Reading a minibinder interface through its edits

The target is a transporter substrate-binding domain-containing protein from Gammaproteobacteria, possibly one domain of it: MVLFSTTRTEQREPLFQWVGPIAATRVVLMARKADNIVISSVDDISRYTVGAILDDIGEQLLKSAGVAESSIKIIPSADALAKMLGAGRIQLWAYEENVARWYIKQSKLDNTQFEVVHVLKESDLYYTLNNNIPAETVQRLQNGVDKILNDKAAYQKILDRYL

The starting binder is an 83-residue minibinder: QSSSSSSKAAMQFQILRQLIFLLALAQDVNGDDDDEELKKVLKEILESFKDEIKEMKDEDDDELKKKVKKLFKPVKKAFKKLQ

Structure prediction before any mutation:
Amino acid sequence: MVLFSTTRTEQREPLFQWVGPIAATRVVLMARKADNIVISSVDDISRYTVGAILDDIGEQLLKSAGVAESSIKIIPSADALAKMLGAGRIQLWAYEENVARWYIKQSKLDNTQFEVVHVLKESDLYYTLNNNIPAETVQRLQNGVDKILNDKAAYQKILDRYL
Amino acid sequence: QSSSSSSKAAMQFQILRQLIFLLALAQDVNGDDDDEELKKVLKEILESFKDEIKEMKDEDDDELKKKVKKLFKPVKKAFKKLQ
């Protein structure tokens, strides 16, 4: 049995053979570079208007970290939040970094004008393989993954073509 | 267009990224011409995405859904060359 996009944890470690990481996910605070925001502690976050999507992991992480609820602006649309961030109607956007950047692009905004100012949670994703798959095959899959990730320019061209 | 639509957008984006990665893997393996066990594993990885792709609905984020569905064809084509 092979599963896609699995988070590697101590509880899961003996259940599978692991190939990766194949992707990173980060739930971040995205900000405009022009706003010069520096987050040195969680308390700094409450000083700003922080946009999040209703029932998203970003909202959950903000609340768990103790960010003041009066600072959190809940909007149900990532498209709206990307535009609000670009217009300065919110100062921070709590969302998965890659999806946020995709919506910034779809809103015809320049991604180089935005930066991650804080990471709320980071996870690496792996392929999981049944323990009965030969170790040589697992290693060859790992070599293929490493080869793709080491040629960042070629991989970025593929991403640009399809994203 | 509700909050559930926005939550599914993040999942759809992850599917899209993973399918792009699988396409790159399949193209790389086609350059190595003989490992049937590796090709079987790659096909099993692709199969694990099929249920996720089949569950995409018309109410989901239209732009991401379109990209995922359009990407699936070149991925399947690359995997046919693994035969």
């Amino acid at each position: 049995m092979v599963l896609f996009s699995t988070t590697r944890t101590e509880q899961r470690e003996p259940l599978f053979q692991w190939v990766g990481p194949i992707a990173a996910t980060r739930v971040v605070l995205m900000a405009r570079k022009a706003d010069n925001i520096v987050i040195s502690s969680v308390d700094d976050i409450s000083r700003y208007t922080v946009g999040a999507i209703l029932d998203d992991i970003g909202e959950q992480l903000l609340k768990s970290a103790g960010v003041a609820e009066s600072s959190i602006k809940i909007i149900p649309s990532a498209d709206a939040l990307a535009k609000m961030l670009g217009a300065g109607r919110i100062q921070l956007w709590a969302y998965e970094e890659n999806v946020a950047r995709w919506y910034i692009k779809q809103s015809k905004l320049d991604n180089t004008q935005f930066e991650v100012v804080h990471v709320l949670k980071e996870s690496d994703l792996y392929y999981t393989l049944n323990n009965n798959i030969p170790a040589e095959t697992v290693q060859r899959l790992q070599n293929g993954v490493d080869k793709i990730l080491n040629d960042k320019a070629a991989y970025q061209k593929i991403l640009d073509r399809y994203l | 267009q509700s909050s559930s639509s926005s939550s599914k957008a993040a999942m759809q984006f992850q599917i899209l990224r993973q399918l792009i990665f699988l396409l790159a893997l399949a193209q790389d393996v086609n350059g190595d011409d003989d490992d049937e066990e590796l090709k079987k594993v790659l096909k099993e990885i692709l199969e694990s995405f099929k249920d996720e792709i089949k569950e995409m609905k018309d109410e989901d984020d239209d732009e991401l859904k379109k990209k995922v569905k359009k990407l699936f064809k070149p991925v399947k084509k690359a995997f046919k060359k693994l035969q």

Binder helix 1 lies across the target's N98, V99 and W102 and along its helical residues from L141 to Y162. Helix 2 meets the target's V2, F4 and the region from Y127 to L141, while helix 3 touches target W102 and Y162. All structures and binding effects here are computed, with nothing measured. Every edit is to the binder, and each design is compared with the working design, the best one so far.

A10G with F49L gives a predicted gain. Position 10 in helix 1 only grazes target Y95 and V99, with or without its methyl group. In helix 2, leucine rests against target F4 as phenylalanine did, so an aromatic ring seems unnecessary there. Elsewhere, binder S5, L38 and P74 pick up target I57, T137 and Y162, respectively. The contacts don't reveal which edit helps, and both enter the working design.

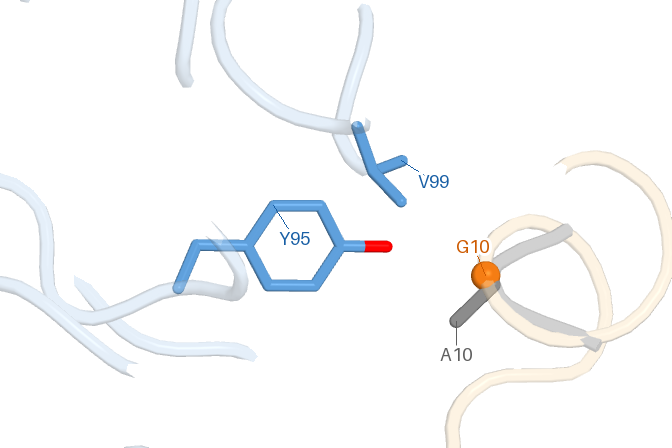
A10G beside target Y95 and V99, with the old side chain in gray, the new in orange and the target's residues in blue. In every panel, a dashed line is a polar contact in that particular model; some don't hold up in repeat predictions, and the text doesn't count them.

Q18K with E63M leaves predicted affinity about the same. In helix 1, position 18 moves from target F4 to T6, L125 and Y127, and its backbone hydrogen-bonds to Y127. M63 in helix 3 keeps target W102 and adds Q106. Binder S5 and I20 lose contacts, however, which may offset the additions. Neither edit is kept.

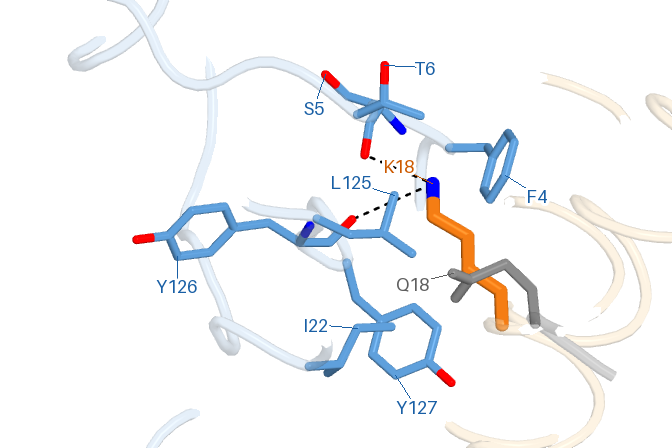
Q18K with target F4, T6, L125 and Y127 among the surrounding residues.

I20E with L38I brings a large predicted loss. I20 in helix 1 sits among target I158, L159, Y162 and L163, whereas glutamate touches only L159. In helix 2, I38 keeps target L141 but trades T137 for R140, and binder D35 stops packing against that arginine. A charge in a hydrophobic patch is the likelier culprit, though the pair isn't separated. Both are dropped.

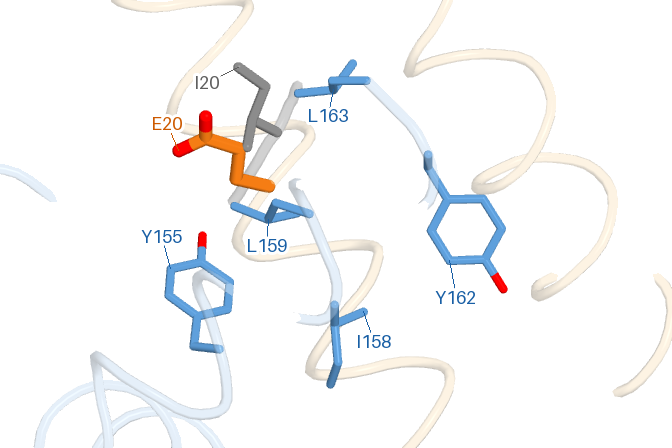
I20E near target Y155, I158, L159, Y162 and L163.

Combining S7Q, F13M and K67E produces no clear change in rank. At the start of helix 1, glutamine gives up serine's hydrogen bonds to target D56 and Y95, although binder S6 now bonds to D56. M13 covers the same target residues as phenylalanine: N98, V99, W102 and L163. In helix 3, E67 loses lysine's contacts with target W102 and L163. The working design stands.

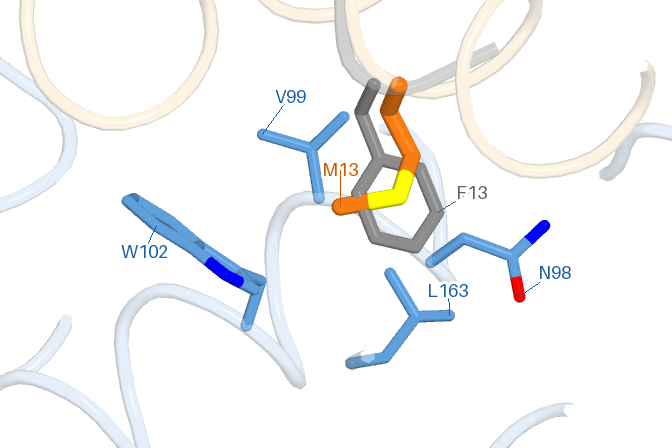
F13M among target N98, V99, W102 and L163.

K67E on its own is predicted to impair binding. Lysine lies against target W102 and L163 and hydrogen-bonds to the L163 backbone, while glutamate merely brushes Y162. A carboxylate is shorter and cannot donate a hydrogen bond, which plausibly explains the loss. It also suggests that S7Q, F13M or both compensated in the previous design. K67 stays.

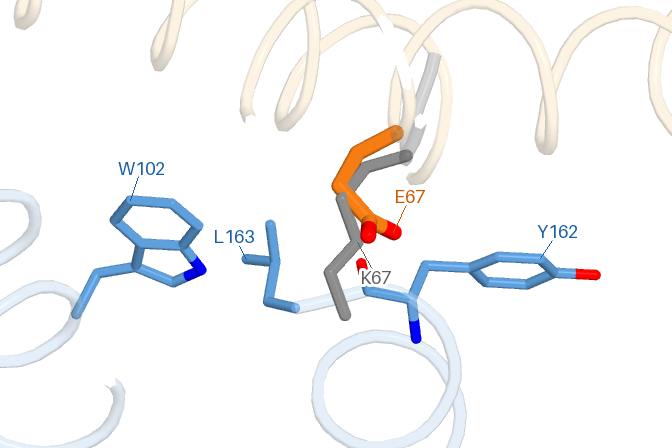
K67E beside target W102, Y162 and L163.

With F21M, predicted affinity increases. This helix 1 side chain occupies a hydrophobic pocket made of target I22, Y127, V145, I148, L149 and Y155, and methionine reaches all of them too. Its flexible chain may fit more comfortably than a rigid ring. Nearby, binder R17 gains target L159, and Q18 gains L125 and a backbone hydrogen bond to Y127, though helix 2 sheds contacts with target P134 and T137. M21 is carried forward.

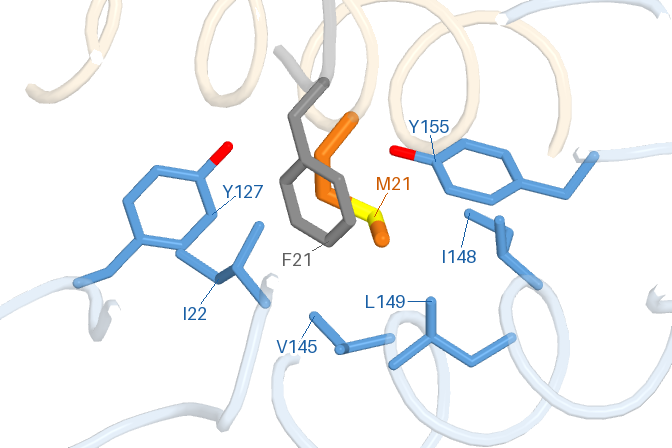
F21M among target I22, Y127, V145, I148, L149 and Y155.

E44M ranks about level with the working design. Glutamate in helix 2 leans on target V2, and methionine adds M1. Extra nonpolar contact at this tip of the target chain apparently counts for little, and E44 remains.

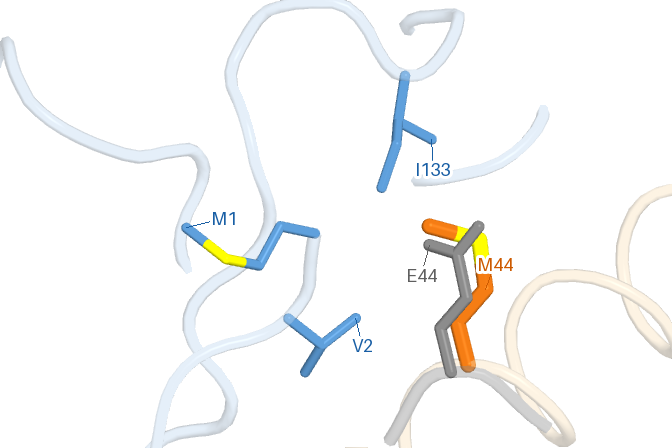
E44M near target M1, V2 and I133.

The design carrying I20P, L23M and L64F ranks lower. Proline keeps only target L159 from the broad patch that I20 covers, and having no backbone NH, it may also distort helix 1. M23, in the same helix, touches target Y162 as leucine did. F64 in helix 3 loses leucine's contact with target W102. The changes at 20 and 64 are both reasonable suspects, and all three edits are discarded.

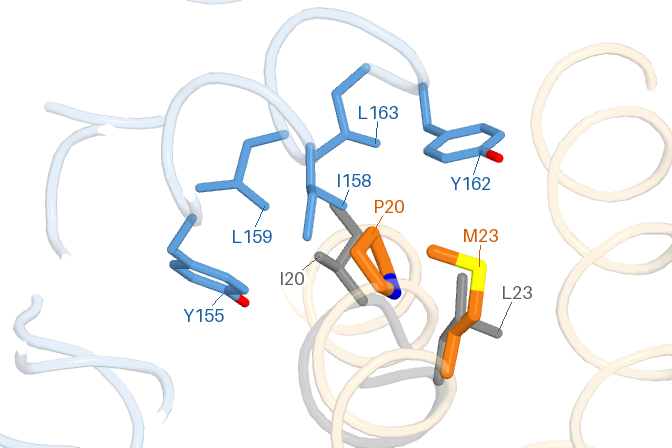
I20P and L23M beside target Y155, I158, L159, Y162 and L163.

R17M, I20V and K67R together are neutral in the prediction. M17 in helix 1 meets target L159 as arginine did. V20 keeps target Y155, I158 and L159 but no longer reaches Y162 or L163. R67 preserves the hydrogen bond to the target L163 backbone and touches W102. Retaining a branched hydrophobe at 20 and a positive donor at 67 may be why this set is tolerated. None is adopted.

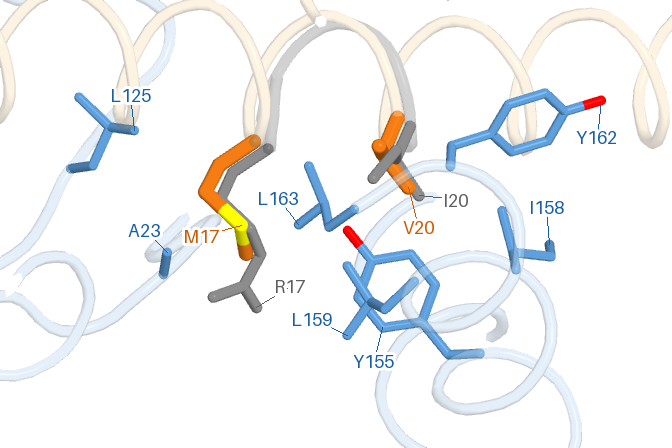
I20V and R17M with target Y155, I158, L159, Y162 and L163 among the nearby residues.

S4T makes no appreciable difference to predicted binding. Serine in the binder's N-terminal loop only skims target D55 and Q60, and threonine has no lasting contact, so little seems to be at stake. S4 is retained.

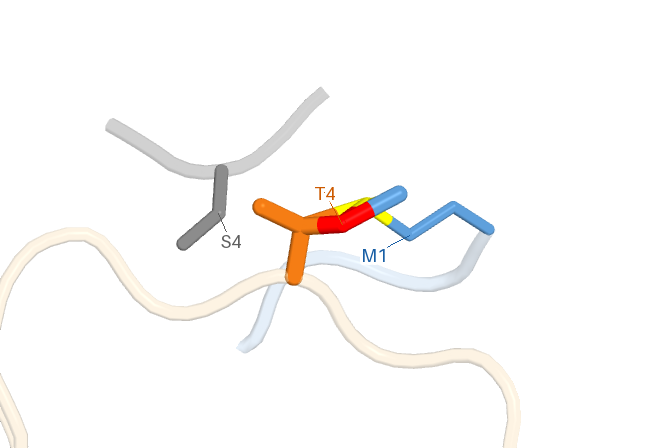
S4T with target M1.

S5H, F13M and D28L are together predicted to improve binding. H5, in the N-terminal loop, loses serine's backbone hydrogen bond to target I57. M13 again matches phenylalanine's contacts, and binder R17 gains a hydrogen bond to target N98. In helix 1, L28 gives up aspartate's salt bridge with target K147 but lies against G144, K147 and I148. Extending the nonpolar face of the helix could be worth more than that ion pair, although no edit here is isolated. All three join the working design.

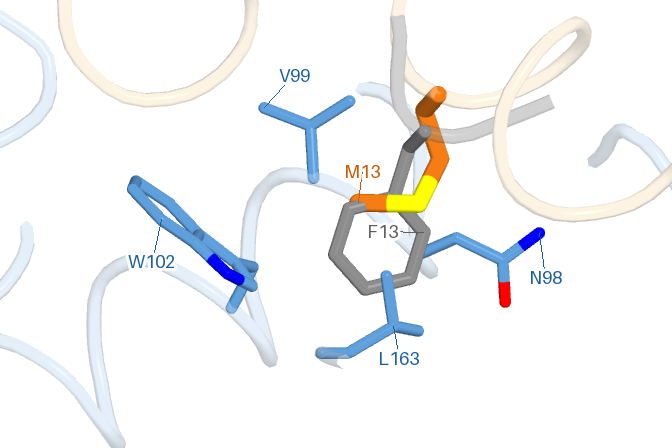
F13M against target N98, V99, W102 and L163.

Predicted affinity holds steady with E44D. The shorter acid hardly reaches target V2, on which glutamate rests. Together with the methionine result, this suggests that position 44 contributes little, and the edit is set aside.

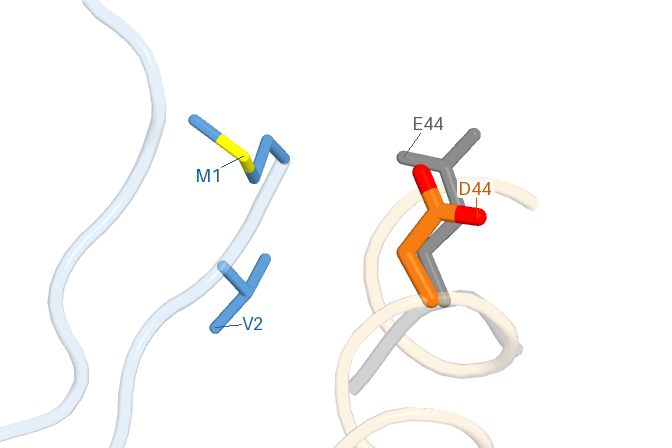
E44D near target M1 and V2.

M56I leaves the ranking essentially unchanged. Neither side chain at this binder loop position makes a persistent contact with the target, which fits the result. M56 stays.

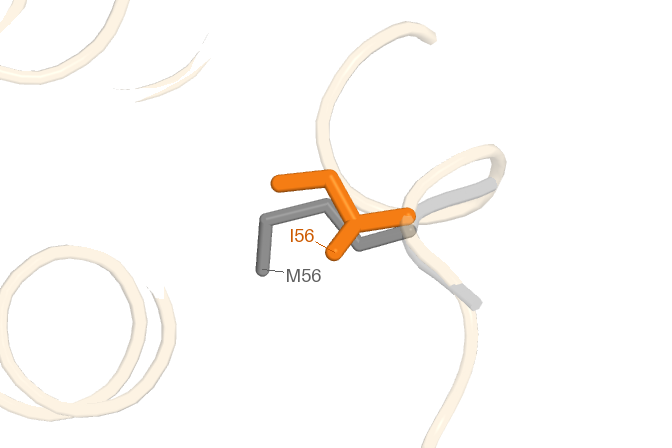
M56I, with no target residue close enough to be drawn.

G10K with L64M yields neither a predicted gain nor a loss. Lysine grazes target V99 much as glycine does, and methionine preserves leucine's contact with target W102. The interface is much the same, and neither edit is taken up.

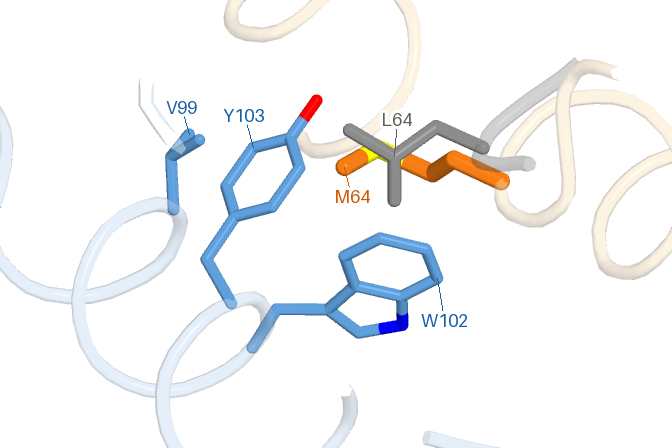
L64M beside target V99, W102 and Y103.

L23D, I45V and L49N cause a sharp decrease in predicted affinity. D23 replaces leucine's packing on target Y162 with a hydrogen bond. In helix 2, V45 keeps target V2 and Y127 but swaps L129 for F4, while N49 still touches F4 and bonds to the backbone of V2 and F4. Binder R17 also loses its bond to target N98. The new hydrogen bonds probably fail to repay the cost of stripping water from polar groups and giving up hydrophobic packing, though the blame can't be divided. These edits are dropped.

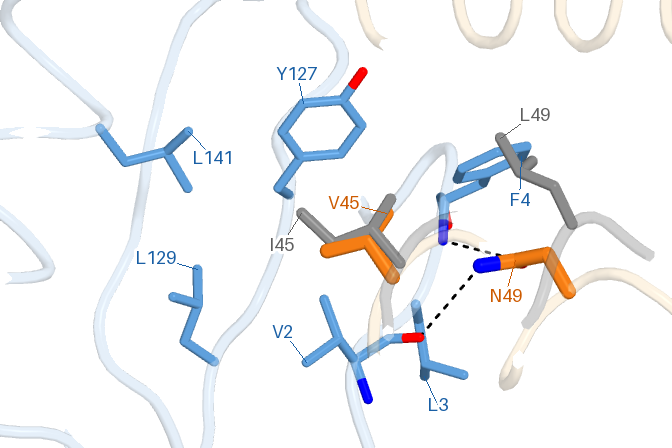
I45V and L49N near target V2, L3, F4, Y127, L129 and L141.

The best design overall carries S5H, A10G, F13M, F21M, D28L and F49L. It ranks far higher than the start, and its interface is predicted with confidence: QSSSHSSKAGMQMQILRQLIMLLALAQLVNGDDDDEELKKVLKEILESLKDEIKEMKDEDDDELKKKVKKLFKPVKKAFKKLQ

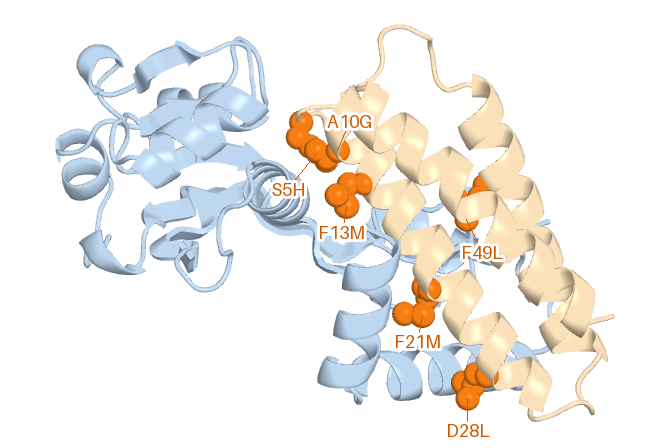
The final complex, with the target in pale blue, the binder in pale orange and side chains that differ from the start as orange spheres.

Against this target, the predictions favor a long hydrophobic face on binder helix 1. Methionine beats phenylalanine at 21, in the pocket around target V145, I148 and Y155. Position 20 suits a branched hydrophobe against target L159 and its neighbors, and 13 accepts methionine or phenylalanine beside target W102. L23 covers target Y162, while L25 and L28 line target G144 and I148. On helix 2, the favored designs keep nonpolar L38, V41, I45 and L49 against target L141, L129, Y127 and F4, next to a salt bridge from binder D35 to target R140. On helix 3, they have leucine or methionine at 64 and lysine or arginine at 67, near target W102 and L163.

Binder positions 4, 44 and 56 offer little predicted benefit with the residues tried. The predictions argue against glutamate at 67 and, on evidence from combined edits only, against charge or proline at 20, phenylalanine at 64 and polar replacements at 23 and 49, even when those add hydrogen bonds.